Interviewer: The target is bifunctional 4-hydroxy-2-oxoglutarate aldolase/2-dehydro-3-deoxy-phosphogluconate aldolase from Clostridia.

Its sequence is: MFEKIYNTLKEEKAVAVIRTKTYEEAKEISIAAIKGGMNIIEVTMSVPNAPKLIKELKEEYKNACVGAGTVLTKDAVDACIENNADFIVSPCIDEEVISYANQRKALIIPGLMTMSELNKAYKLGLRFIKVFPGNVVGKAFIGAAKSIFPDLSIMPTGGVNKDNIDEWIQIGADCSGIGSDLNKVYKSNGAAGVTEYCAEVISKVKSL

The starting minibinder is: GMTVEQLRERVAFLESSLEDHPDQYQQAKELYQQFMGEGKKELAQSMFNMMKALKKVHGENKVQLVEARAAYAAAKAAQ

Here is the predicted structure of the unmutated complex.
Amino acid sequence: MFEKIYNTLKEEKAVAVIRTKTYEEAKEISIAAIKGGMNIIEVTMSVPNAPKLIKELKEEYKNACVGAGTVLTKDAVDACIENNADFIVSPCIDEEVISYANQRKALIIPGLMTMSELNKAYKLGLRFIKVFPGNVVGKAFIGAAKSIFPDLSIMPTGGVNKDNIDEWIQIGADCSGIGSDLNKVYKSNGAAGVTEYCAEVISKVKSL
Amino acid sequence: GMTVEQLRERVAFLESSLEDHPDQYQQAKELYQQFMGEGKKELAQSMFNMMKALKKVHGENKVQLVEARAAYAAAKAAQ
Repeated sequence: MFEKIYNTLKEEKAVAVIRTKTYEEAKEISIAAIKGGMNIIEVTMSVPNAPKLIKELKEEYKNACVGAGTVLTKDAVDACIENNADFIVSPCIDEEVISYANQRKALIIPGLMTMSELNKAYKLGLRFIKVFPGNVVGKAFIGAAKSIFPDLSIMPTGGVNKDNIDEWIQIGADCSGIGSDLNKVYKSNGAAGVTEYCAEVISKVKSL
Repeated sequence: GMTVEQLRERVAFLESSLEDHPDQYQQAKELYQQFMGEGKKELAQSMFNMMKALKKVHGENKVQLVEARAAYAAAKAAQ
């Protein structure tokens, strides 16, 4: 059911995580990332009117894979579905929200920090998870998780940037989220800077 | 032993991690407060555990940065 989206995430390897105070910044950063070749966009629900932005990006950029981050409620799951989100990301193992997303046949990728949380997500039928914060949990977790659950796909987020994303992929991450560096580059060099940063990221992952 | 370049990269990694910490911690704290206000104890506990892990790693990174900078300076002086 989610095979196409799974393959897209694994092939592209890099996810632009968009968390801004305004809709306008989120839209500009998202477009700049796509122009740089990062075709997977995760718009966090903390962005004003995030579901509207998801719909707009998907309508304008047919080849983009656009999902939502920080999805915390059943109503947020519904809003994402209504606006054609390709995937939804939650920050924690909320069994009610996960079960609802499964019932609605929406791809949910929950964030987790421990093997116990991973086991809970796995028992709920999930095969794609986020490790967050990546720099806190550490790279060794990925290998351990995959040795126990060989069919698992893993997306670390937090502490991933253009300089280390290849290390994350090489140790077994299926893709990785990059967020904070996009905001820093946007502040320093605007949308053109984001485009250049994302082009460097994509060039690095394609050389693997 | 680590090369001068490996030490430089370690210093840069630790500096970046210290820089990212306030935003990561604030995100976890806001979710914790939201779940507490909604009476969602298990989810609040998960966010509290994330806050504790972030704080612990931040403290460790501060110590490691002092050590890494000293090691880098010593390695560079020995070139």

Designer: All structures and binding effects here are computed predictions, not measurements.

Interviewer: What does M50V, in the binder's second helix, do to complex formation?

Designer: Complex formation is predicted to be disfavoured. Met50 rests against the target's Met113, Phe132 and Pro133, and valine loses Phe132. A short, branched side chain may fit this hydrophobic patch poorly. The starting design remains the parent.

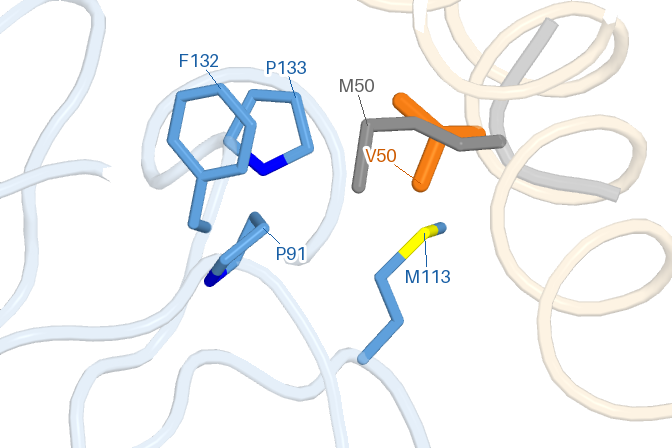
M50V by target Pro91, Met113, Phe132 and Pro133, with the old side chain gray, the new one orange and target residues blue. Throughout, dashed lines are the polar contacts of just the one model drawn; the text follows the consensus of the predictions, so the two can differ.

Interviewer: What is the net effect of D23W with L43H?

Designer: A predicted loss in binding, so neither stays. In the first helix, tryptophan replaces Asp23's salt bridge to target Arg19 with a glancing contact. In the second, His43 adds a hydrogen bond to target Asp94, which also pairs with binder Lys40. Losing the Arg19 bridge may outweigh these gains, but the mutations aren't separated.

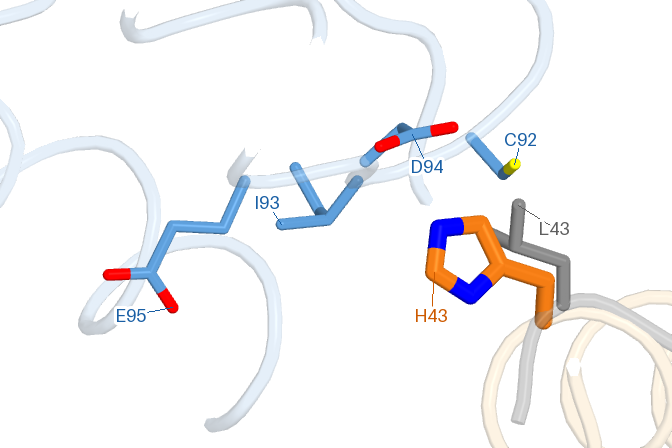
L43H by target Cys92, Ile93, Asp94 and Glu95.

Interviewer: Does M47Q leave binding unchanged?

Designer: No, predicted binding goes down, so Met47 stays. Both side chains only graze target Pro91 and Cys92. Elsewhere, binder Lys40 gains a bridge to target Asp94, while binder Gln27 and Leu54 lose their packing against target Arg19 and Pro133, respectively. The cost may be indirect.

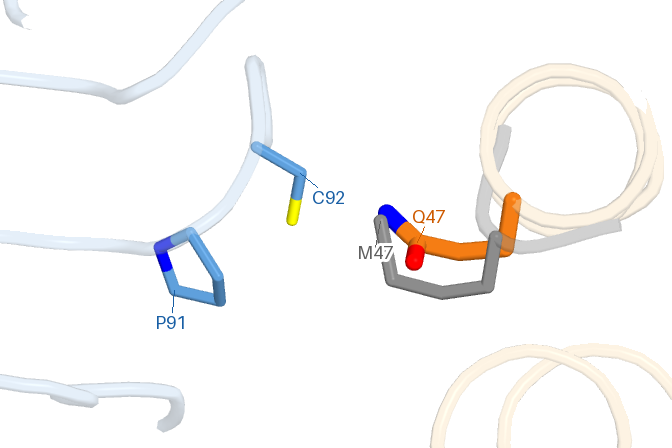
M47Q near target Pro91 and Cys92.

Interviewer: Does M50Q loosen the hold on the target?

Designer: No, the modelled hold is about the same, and the parent stands. Like valine, glutamine keeps target Met113 and Pro133 but loses Phe132, so that loss alone can't explain valine's result. Glutamine's methionine-like length and flexibility may be what counts.

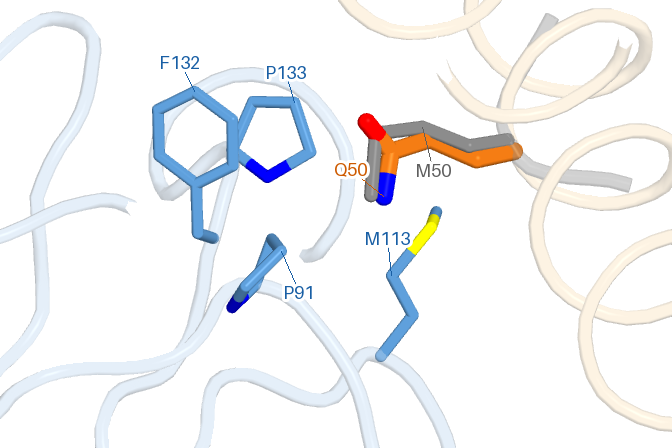
M50Q by target Pro91, Met113, Phe132 and Pro133.

Interviewer: How does E19K affect complex formation?

Designer: It is predicted to be disfavoured, so Glu19 stays. This first-helix glutamate forms a salt bridge with target Lys184. Lysine hardly reaches that residue and may be repelled by it. A new bridge from binder Glu30 to target Arg19 apparently doesn't compensate.

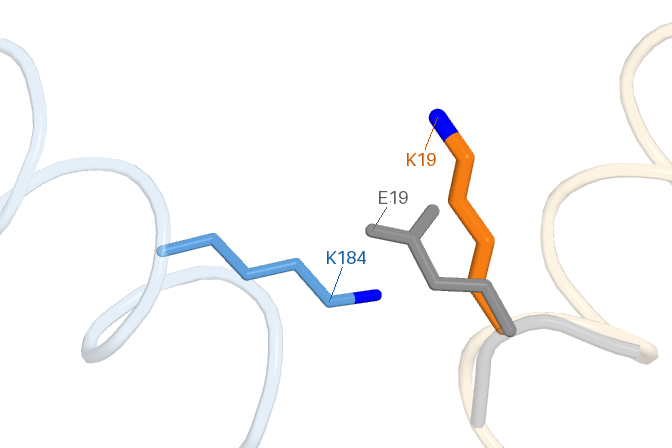
E19K near target Lys184.

Interviewer: What is the net effect of E9K?

Designer: A predicted gain in binding, and this variant becomes the parent. Neither side chain at this first-helix position contacts the target consistently here, so the contacts don't explain it.

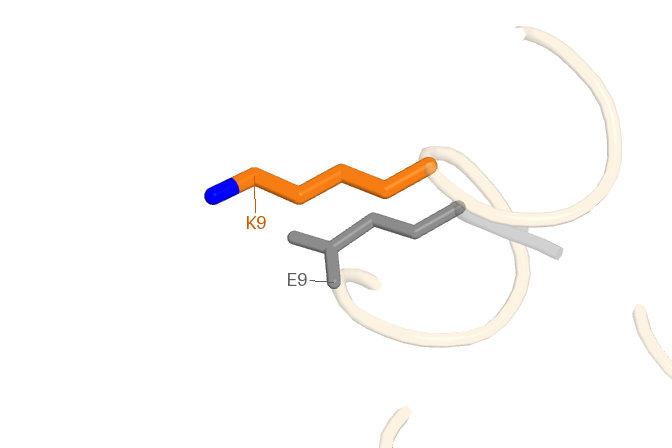
E9K, with no target residue close enough to draw.

Interviewer: Is binding the same with E38M?

Designer: No, computed binding goes up, and the mutation is carried forward. Glu38, late in the first helix, has no lasting partner, whereas methionine settles against target Leu72, plausibly covering a hydrophobic surface ill suited to a charge. Binder Gln34 also meets Leu72, and the binder's loop residue Lys40 pairs with target Glu96.

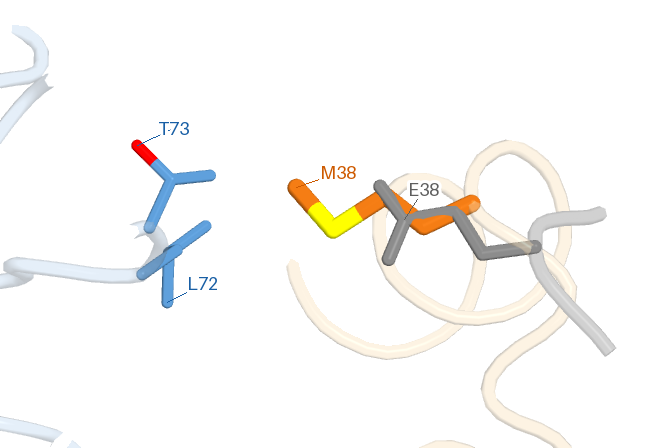
E38M by target Leu72 and Thr73.

Interviewer: Do S46N and M50L together reduce the hold?

Designer: Yes, the predicted hold is reduced, and both are dropped. Position 46 skims target Glu117 either way, while Leu50 keeps target Met113 and Pro133 but misses Phe132. Other contacts of this parent disappear too, including Phe13's with target Asn135 and a salt bridge that Lys9 now makes to target Glu167. Branching at 50 may hurt, though the pair can't establish that.

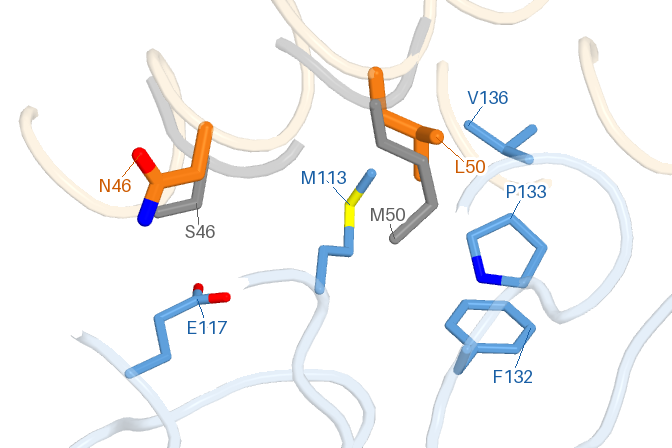
M50L and S46N by target Met113, Glu117, Phe132, Pro133 and Val136.

Interviewer: What does E19Q do to complex formation?

Designer: It is predicted to leave it essentially unaffected, so the parent stands. Glutamine gives up the bridge to target Lys184, and binder Asp20 loses its hydrogen bond to target Ser180. That suggests E19K suffers more from the added positive charge than from the missing bridge.

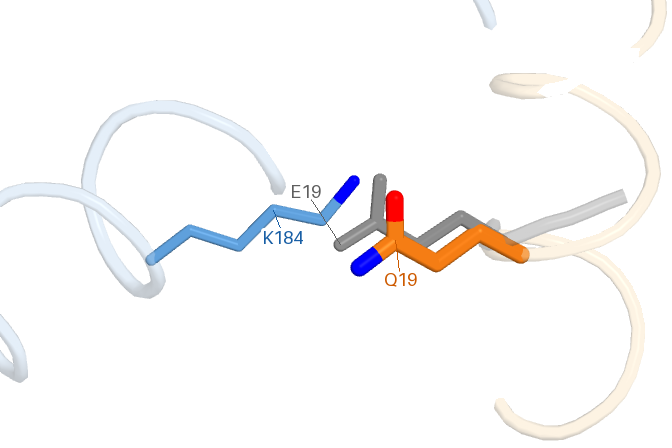
E19Q near target Lys184.

Interviewer: What is the net effect of K9Q with F35R?

Designer: A large predicted loss, so neither is kept. Gln9 lacks the bridge to target Glu167. Phe35, in the first helix, lies against target Leu72 and Cys92. Arginine keeps Leu72, hydrogen-bonds to its backbone and pairs with target Asp94, but leaves Cys92, and binder Met38 comes off Leu72. Polar contacts may be a poor trade for that packing, although either mutation could be responsible.

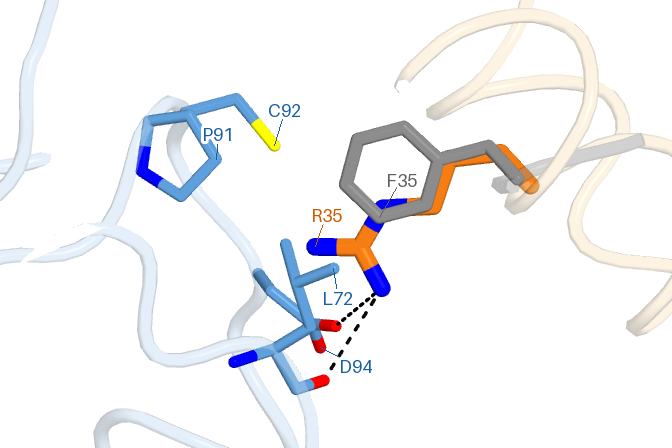
F35R by target Leu72, Pro91, Cys92 and Asp94.

Interviewer: Do L43S and L54V together leave binding unchanged?

Designer: No, predicted binding rises, making this the parent. Both second-helix side chains shrink and largely withdraw, 43 from target Cys92 and Asp94, and 54 from target Pro133 and Val136. Meanwhile binder Ser17, Gln24 and Met47 gain packing against target Asn135, Pro133 and Pro91, respectively. Less bulk may let the helices seat better, but neither mutation can be credited alone.

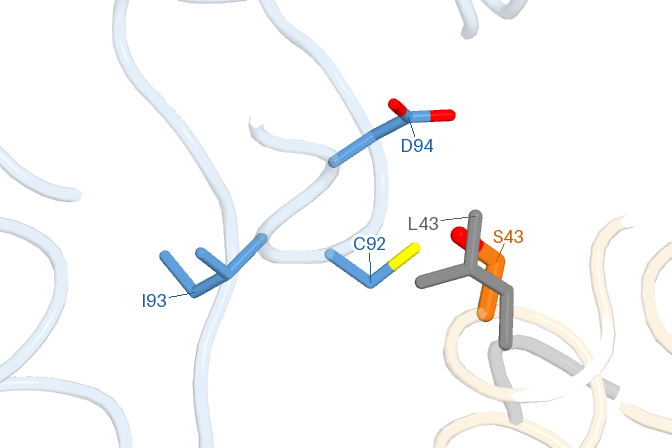
L43S by target Cys92, Ile93 and Asp94.

Interviewer: Does E42A weaken the hold?

Designer: No, the expected hold is much the same, and the parent stays. Glu42 only brushes target Lys120 and alanine has no regular partner, so there seems little to lose.

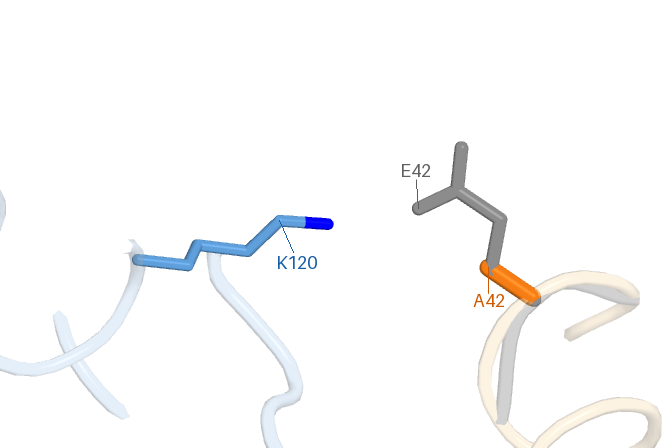
E42A near target Lys120.

Interviewer: How does S46E affect complex formation?

Designer: Little change is predicted, so Ser46 remains. Serine scarcely meets target Cys92 and Glu117. Glutamate presses against both and against target Ile93, hydrogen-bonding to its backbone. However, it brings a negative charge close to Glu117, and binder Met47 loses Cys92, so gains and costs may cancel.

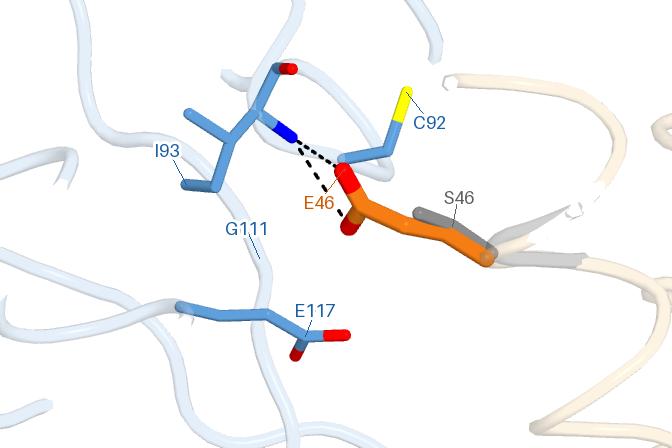
S46E by target Cys92, Ile93, Gly111 and Glu117.

Interviewer: What is the net effect of L31Y with K40M?

Designer: No clear net effect is predicted, and neither is adopted. Tyrosine preserves Leu31's packing against target Leu72 and Pro91 and adds hydrogen bonds to target Arg19 and Thr70. Methionine forfeits Lys40's bridges to target Asp94 and Glu96, and binder Asp23 loses its bridge to Arg19. These changes may offset one another.

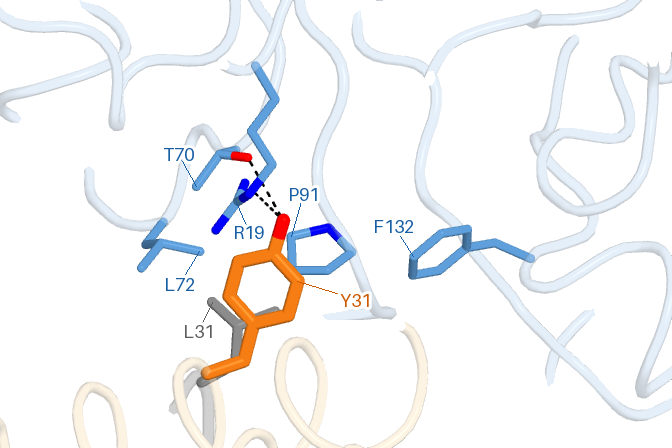
L31Y by target Arg19, Thr70, Leu72, Pro91 and Phe132.

Interviewer: Does S46N alone leave binding unchanged?

Designer: Yes, predicted binding is about the same, and the parent stands. Asparagine makes only faint contact with target Cys92, Ile93 and Glu117. This points to M50L as the liability in the earlier pair, though the parent differs.

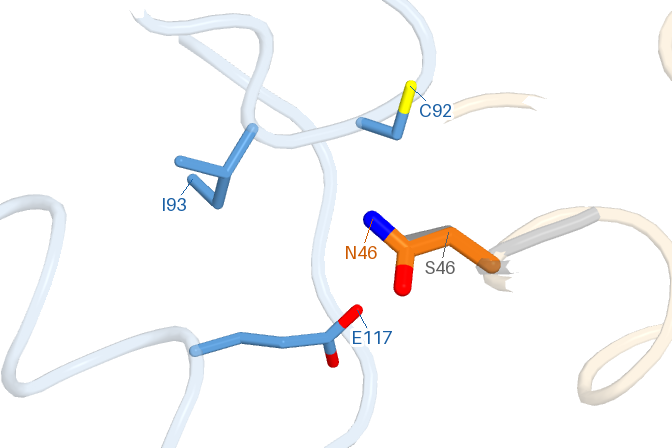
S46N by target Cys92, Ile93 and Glu117.

Interviewer: Which design is best overall?

Designer: The one carrying E9K, E38M, L43S and L54V. It is predicted to bind far better than the start, with a confidently modelled interface.

Its sequence is: GMTVEQLRKRVAFLESSLEDHPDQYQQAKELYQQFMGMGKKESAQSMFNMMKAVKKVHGENKVQLVEARAAYAAAKAAQ

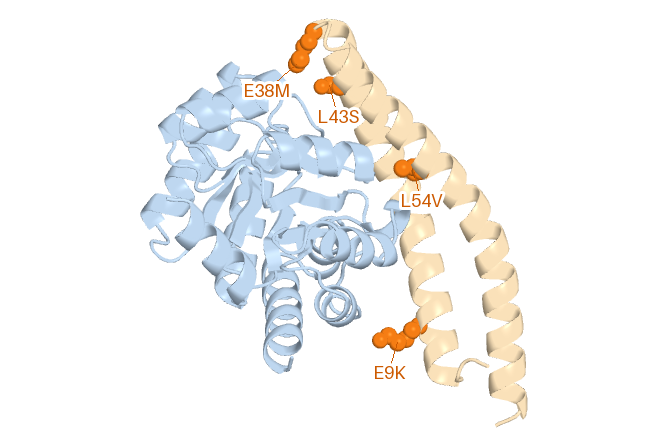
The whole final complex, target pale blue and binder pale orange, with side chains that differ from the start as orange spheres.

Interviewer: What does this target want from a binder?

Designer: The predictions favour hydrophobic packing bordered by complementary charges. Binder Leu31, Phe35, Met38 and Met47 cover the target's Leu72, Thr73, Pro91 and Cys92. Binder Met50 and Val57 cover its Met113, Phe132, Pro133 and Val136, with a long, flexible side chain preferred at 50. Smaller residues at 43 and 54 are favoured as a pair.

Around these, binder Lys9 pairs with target Glu167, Lys40 with target Asp94 and Glu96, Asp23 with target Arg19, and Glu19 and Asp20 with target Lys184. Binder Phe13, Ser17 and Gln24 gather around target Asn135, while positions 42 and 46 appear tolerant.

The predictions argue against lysine at 19, glutamine at 47 and valine at 50. Less certainly, because they come in paired mutations, they also discourage leucine at 50, tryptophan at 23, arginine at 35 and glutamine at 9.